# Changing a nanobody against the toxin RelE

The target is the addiction module toxin RelE from an Anaerolineae bacterium, possibly one domain of it: MSYKVVLASSFKKCVKRLKKRYPRVNKDVTEVVHELVIDPTIGAVIPGGEGTRKIRVRNSDAGKGKRGGYRLIYFVSEGREPLIYLLLLYSKADQSDVTQQELSALLAEISGDLEA

The starting binder is a 124-residue nanobody: QVQLQESGGGLVQAGGSLRLSCATSTHLDSFLYVAWFRQAPGKEREFVAVLNLLFDRTDYANSVKNRFTISRDNAKNTVYLQMNSLKPEDTAVYYCAATRYWPFDWGRGDFDNWGQGTQVTVSS

In silico complex, binder last:
Amino acid sequence: MSYKVVLASSFKKCVKRLKKRYPRVNKDVTEVVHELVIDPTIGAVIPGGEGTRKIRVRNSDAGKGKRGGYRLIYFVSEGREPLIYLLLLYSKADQSDVTQQELSALLAEISGDLEA
Amino acid sequence: QVQLQESGGGLVQAGGSLRLSCATSTHLDSFLYVAWFRQAPGKEREFVAVLNLLFDRTDYANSVKNRFTISRDNAKNTVYLQMNSLKPEDTAVYYCAATRYWPFDWGRGDFDNWGQGTQVTVSS
């Protein structure tokens, strides 16, 4: 049984912005998606994040070790249709963390799918 | 409900050109991929072209490479297939398909929204 992966609108907006600075972001995202489909629990649960998880993603354009990588925020929906929602992507160079208000807004955005 | 509607099919002479349109009932940015497939009578539906809407990457079946071009117009929520140097072997019903899911197989299982199809007939 394999998970399907859905990119939230906010995630797509993040990728479009990051692509302007980091042209290999598509490769970096592809690699982590393949890891998440194998084991969606590899990212750490975000305390107070209502089930959201955070995982580090290599930034191929930032060089090794100098600028950190990306952080990817995601949510795993269990049930008869297992889904992984990609919610946010940000560079550690630009942002150190995500607020609970941001996480709640992202979960509200996908709430229609979750009720099904 | 998401609806896809193809148009632009018809009869064309070999060597001619035709542009197919796939209009969507929602913003194109709600999908991750839009693709064209085709099916000749008695054959399985086969992949023709795909556009990744996030990264603007394209891929083509070898049989149509360098003759067909997939493109989009976000303002019109429309994806196009420009078909040049048409051959009788291109005769088929052409289907537009879309998905919001990350695809793992181009054949069929990753596309959950399909149009009704438009007939393309290439005469010698």

The site combines a target strand (K4 to L7) with two helical stretches, one rich in lysine (K12, V15, K16, K19) and one partly hydrophobic (N26, V29, T30, V33, H34, V37). Target D113 adds a negative charge. Numbering is sequential along each chain, without an antibody scheme.

The complexes here are models, and every binding outcome is a prediction drawn from them. Each candidate is compared with the baseline, the best design so far, and its changes carry forward only if it takes over that role. Changed residues always belong to the binder.

## D29E+L54E+F55E

In CDR1, D29 makes a backbone hydrogen bond with target K12 and a salt bridge with K16. In CDR2, L54 lies against target K12, V15 and K16 and has a backbone hydrogen bond with K19, while F55 covers V15 and N26.

The changes are predicted to destabilize the complex severely, and no reliable pose emerges. Glutamates might suit lysines, but they probably cover V15 and the lysines' hydrocarbon stems poorly.

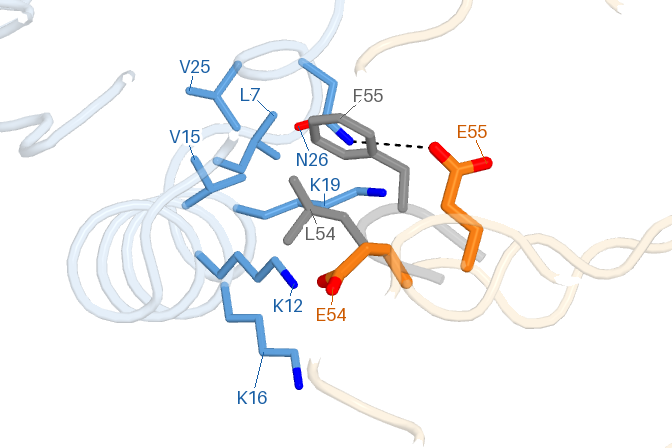
L54E and F55E near K12, V15, K16, K19 and N26, with old side chains gray, new ones orange and target residues blue. Only one of the repeated predictions is pictured each time, with dashes for its possible hydrogen bonds; some don't hold up in repeat predictions, and the text doesn't count them.

## S30N+G107P

S30 in CDR1 only grazes target K12, and G107 in CDR3 has no steady contact.

This pair is predicted to stabilize the complex and becomes the baseline. Neither position gains a contact, but binder F104 now also reaches target V5 and H34, while L54 loses its bond with K19. Proline may stiffen CDR3 usefully, though neither change is tested alone.

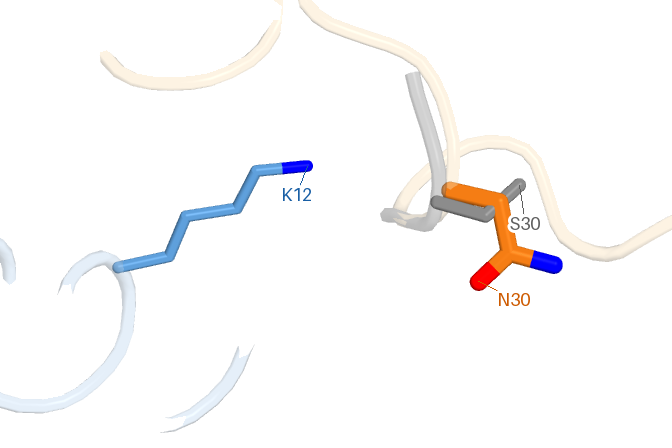
S30N beside target K12.

## D29W+R100N

D29 has its backbone bond with target K12. R100, in CDR3, rests on target V6 and forms a salt bridge with D113.

The prediction is that these changes are harmful. W29 keeps the backbone bond and leans on K16, and N100 hydrogen-bonds to K12 and the L7 backbone. Binder L54 leaves K16 but bonds with K19, and binder D56 pairs with K19 too. These gains apparently cannot replace arginine's contacts.

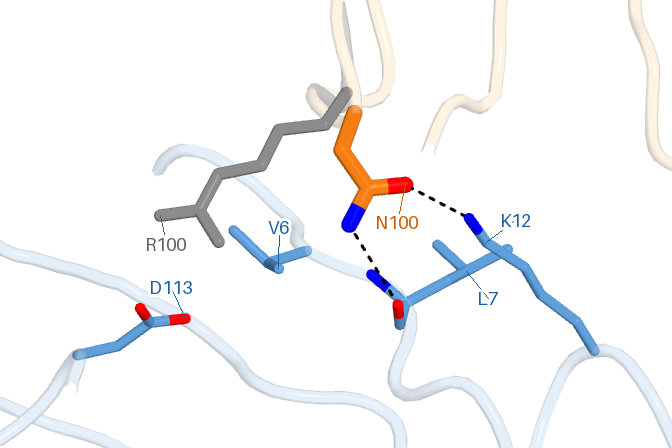
R100N with target V6, L7, K12 and D113.

## L54S+R57P+R100Y

L54 covers target K12, V15 and K16, its CDR2 neighbor R57 brushes N26, and R100 engages V6 and D113.

Together the changes are predicted to be very harmful, leaving the binder's placement uncertain. Serine offers less nonpolar surface, proline restricts the backbone and tyrosine lacks a positive charge. Any of these could contribute.

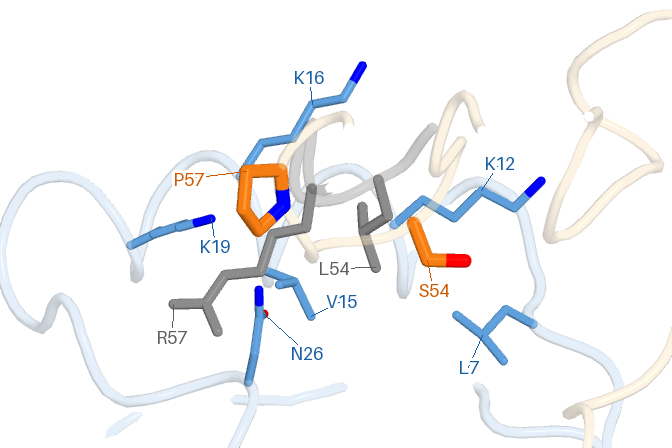
L54S and R57P near target K12, V15, K16 and N26.

## Y101Q+F104I

Both positions are in CDR3. Y101 lies over target K4 and V6, and F104 over V5, V33, H34 and V37.

The candidate is predicted to destabilize the complex greatly and has no dependable pose. Removing both rings plausibly leaves too little flat surface against these valine-rich patches.

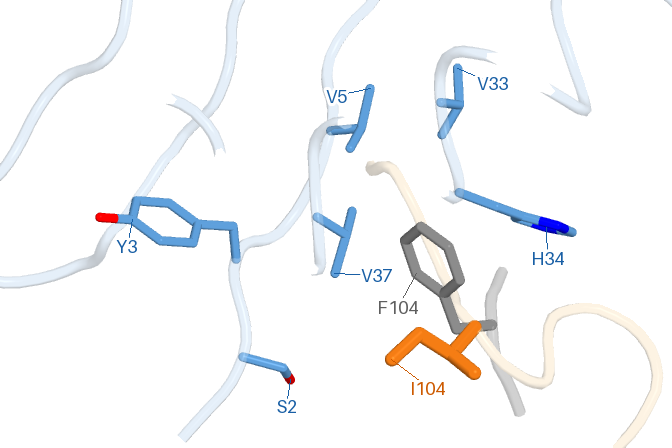
F104I laid onto the baseline's pose, near target V5, V33, H34 and V37.

## F55S+Y101F

F55 touches target V15, K19 and N26, with a backbone hydrogen bond to K19. Y101 covers K4 and V6.

A strongly harmful effect is predicted. S55 merely skims K19, whereas F101 keeps both of tyrosine's partners. The lost CDR2 packing is the likelier cause, although the missing tyrosine hydroxyl may also matter.

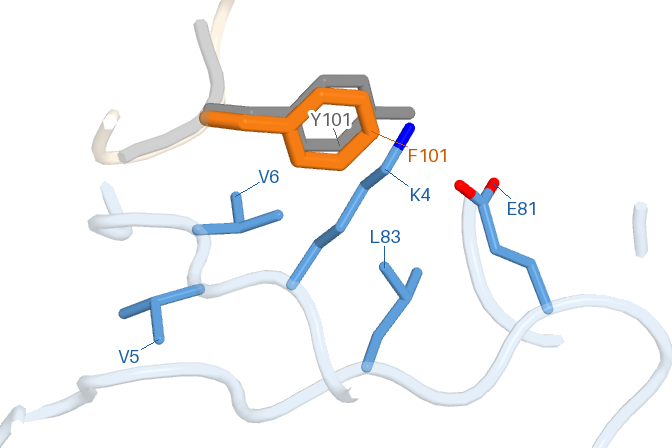
Y101F with target K4, V6, E81 and L83.

## F55V+F104N

These changes replace the ring against target V15, K19 and N26 and the ring against V5, V33, H34 and V37.

They are predicted to destabilize the complex. V55 holds on to K19 and N26 but loses V15, and N104 only brushes target S2 and Y3. Both positions give up valine contacts, which suggests that nonpolar coverage matters.

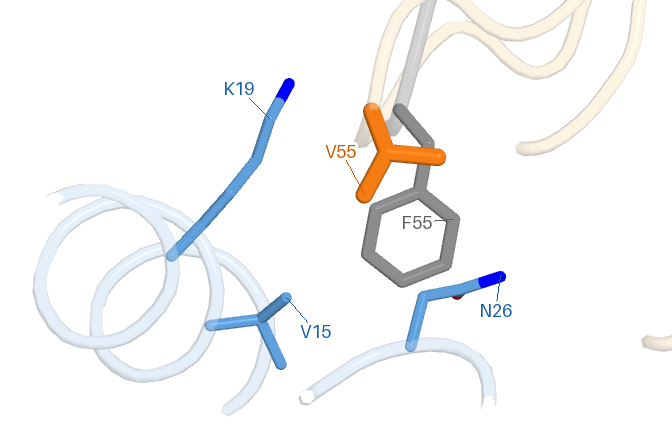
F55V with target V15, K19 and N26.

## F31D+R100Y+Y101F

F31 in CDR1 lightly touches target K12. R100 and Y101 share target V6, and reach D113 and K4 respectively.

This combination is predicted to be highly harmful, and the model cannot place the binder with confidence. Losing the charge that pairs with D113 is one possible reason, but the three effects cannot be separated.

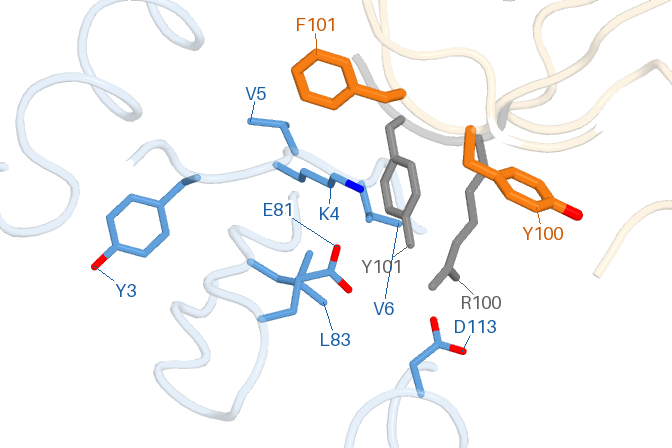
Y101F and R100Y laid onto the baseline's pose, near target K4, V6 and D113.

## D29N+R100Q

D29 bonds to target K12 through the backbone, while R100 contacts V6 and D113.

The two neutral amides are predicted to destabilize the complex sharply. N29 keeps the backbone bond, but Q100 has only glancing contact with V5 and V6, and binder F104 slips off V5 and V33. Without the salt bridge, CDR3 may sit less securely.

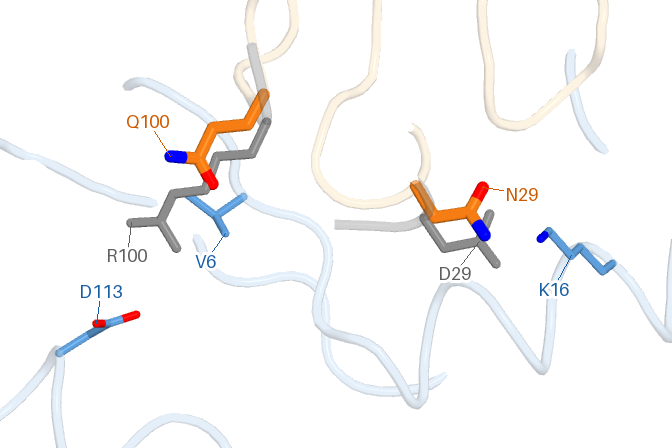
R100Q and D29N with target V6, K16 and D113.

## R100Y+F104L

R100 ties CDR3 to target V6 and D113, and F104 spans V5, V33, H34 and V37.

The candidate is predicted to be very harmful. Y100 finds no lasting partner. L104 keeps H34 and V37 and adds a backbone hydrogen bond with H34, but misses V5 and V33. Tyrosine seems unable to stand in for arginine, and leucine appears to cover less than the ring.

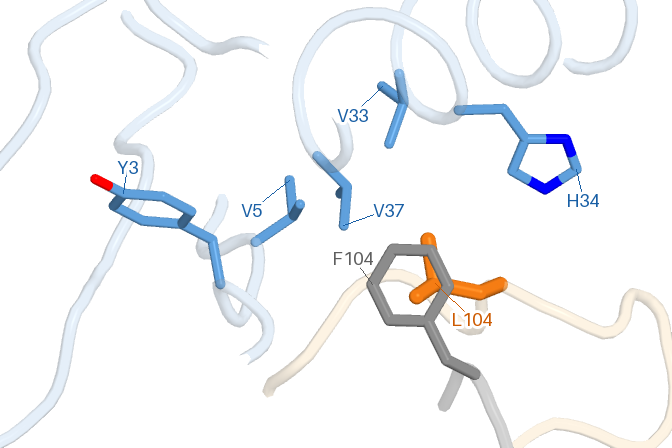
F104L with target V5, V33, H34 and V37.

## D29Q+L54Y+F55N

Between them, D29, L54 and F55 contact target K12, V15, K16, K19 and N26.

The changes are predicted to destabilize the complex heavily, with no trustworthy pose. Tyrosine may crowd position 54 while asparagine leaves V15 exposed, but there are no reliable contacts to confirm this.

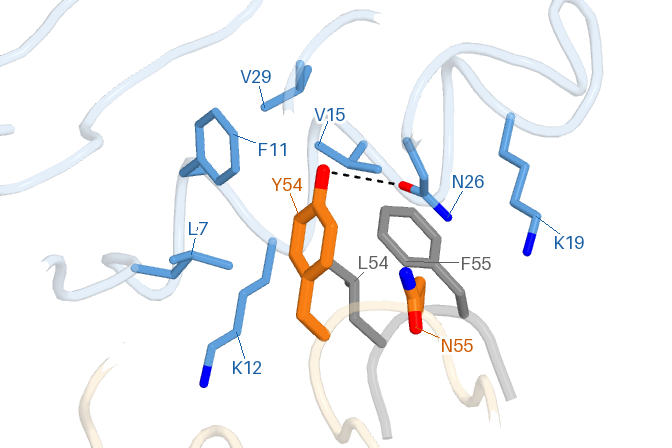
L54Y and F55N near target K12, V15, K19 and N26.

## F31W+W102H

F31 grazes target K12. W102, in CDR3, pairs backbone to backbone with target V5 and nestles among V5, L7, V29, T30 and V33.

The predicted effect is severely harmful. W31 still only grazes K12. H102 keeps the backbone pairing and adds a hydrogen bond to T30, yet loses V29 and V33. Binder R100 also leaves V6, and F104 leaves V5 and V33. The smaller, more polar ring probably underfills the pocket, loosening its neighbors.

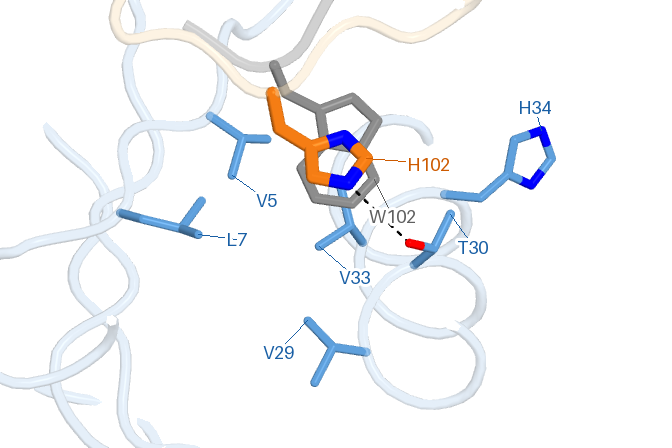
W102H among target V5, L7, V29, T30 and V33.

## D29Q+F31Y+Y101Q

D29 and F31 both meet target K12, and Y101 rests on K4 and V6.

These changes are predicted to be very harmful, and the pose is unresolved. Glutamine may cover the strand less well than a ring, though the CDR1 changes could share the blame.

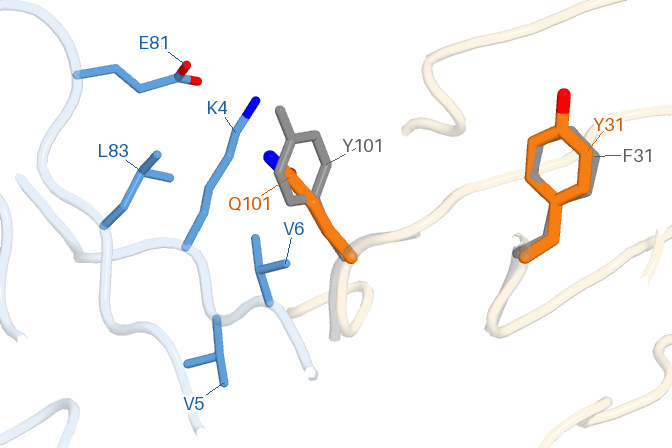
Y101Q and F31Y laid onto the baseline's pose, near target K4, V5 and V6.

## F55Y+P103L+R108P

F55 contacts target V15, K19 and N26. P103 and R108, in CDR3, have no steady target partners.

The set is predicted to be helpful and becomes the baseline. Y55 keeps V15 and N26 but not K19, while L103 and P108 remain out of steady contact. Keeping a ring likely preserves the packing. The contacts do not explain the gain, which might come from CDR3's shape.

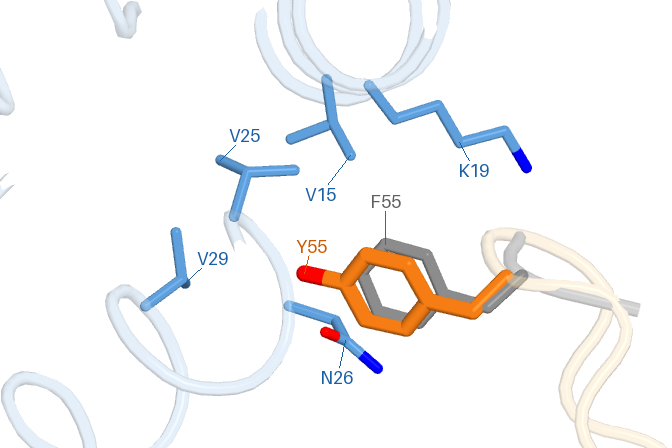
F55Y with target V15, K19 and N26.

## D29S+L54P

In this baseline, D29 has both its backbone bond with target K12 and a salt bridge with K16. L54 lies against K12, V15 and K16.

The pair is predicted to destabilize the complex drastically, and no convincing pose is found. Serine cannot form the salt bridge, and proline may distort CDR2 while removing leucine's reach.

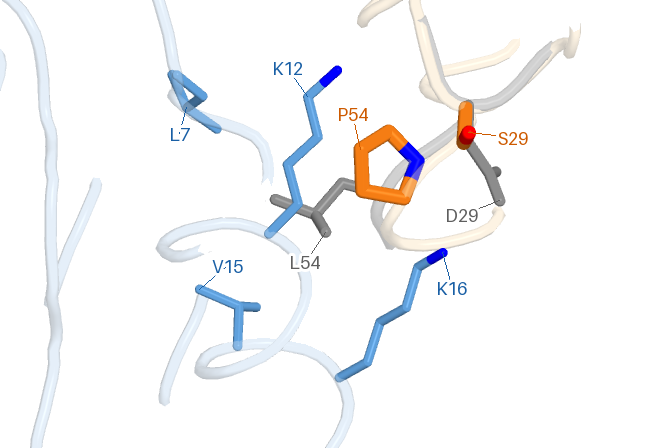
D29S and L54P laid onto the baseline's pose, near target K12, V15 and K16.

## W106Y+D110N

Neither CDR3 residue, W106 or D110, touches the target steadily.

The changes are predicted to stabilize the complex, and this candidate becomes the baseline. Y106 and N110 make no steady contacts either, so any benefit is presumably indirect, perhaps through loop conformation.

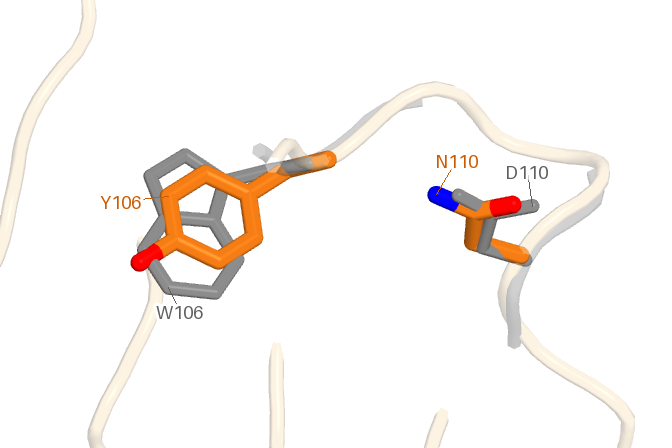
W106Y and D110N, with no target residue close enough to draw.

## The resulting design

The best design carries S30N+F55Y+P103L+W106Y+G107P+R108P+D110N. It has a confidently modeled interface and is predicted to form a far more stable complex than the start.

Its sequence is: QVQLQESGGGLVQAGGSLRLSCATSTHLDNFLYVAWFRQAPGKEREFVAVLNLLYDRTDYANSVKNRFTISRDNAKNTVYLQMNSLKPEDTAVYYCAATRYWLFDYPPGNFDNWGQGTQVTVSS

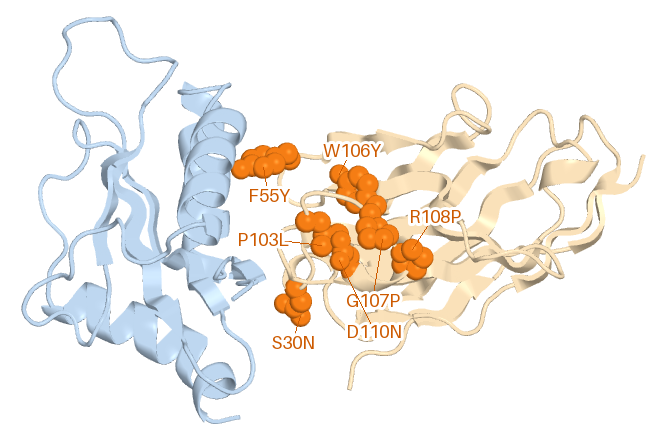
The whole final complex, with the target pale blue, the binder pale orange and side chains that differ from the start as orange spheres.

## What RelE wants from a binder

The predictions favor a large aromatic, W102, between the target's strand and helix, with its backbone paired to V5. Around it they favor a long positive side chain, R100, for target V6 and D113, and rings at 101 for K4 and V6 and at 104 for V33, H34 and V37. Binder L32 adds nonpolar contact with target L7.

Along the lysine-rich helix, they favor leucine at 54 and phenylalanine or tyrosine at 55, covering target V15, with D29 able to pair with K16.

They disfavor shrinking these hydrophobic side chains, making them polar or removing R100's charge, even when new hydrogen bonds appear. The predicted gains come with an intact core and changes mostly at CDR3 positions without steady target contact. Because the changes always come in groups, each position's share remains an inference.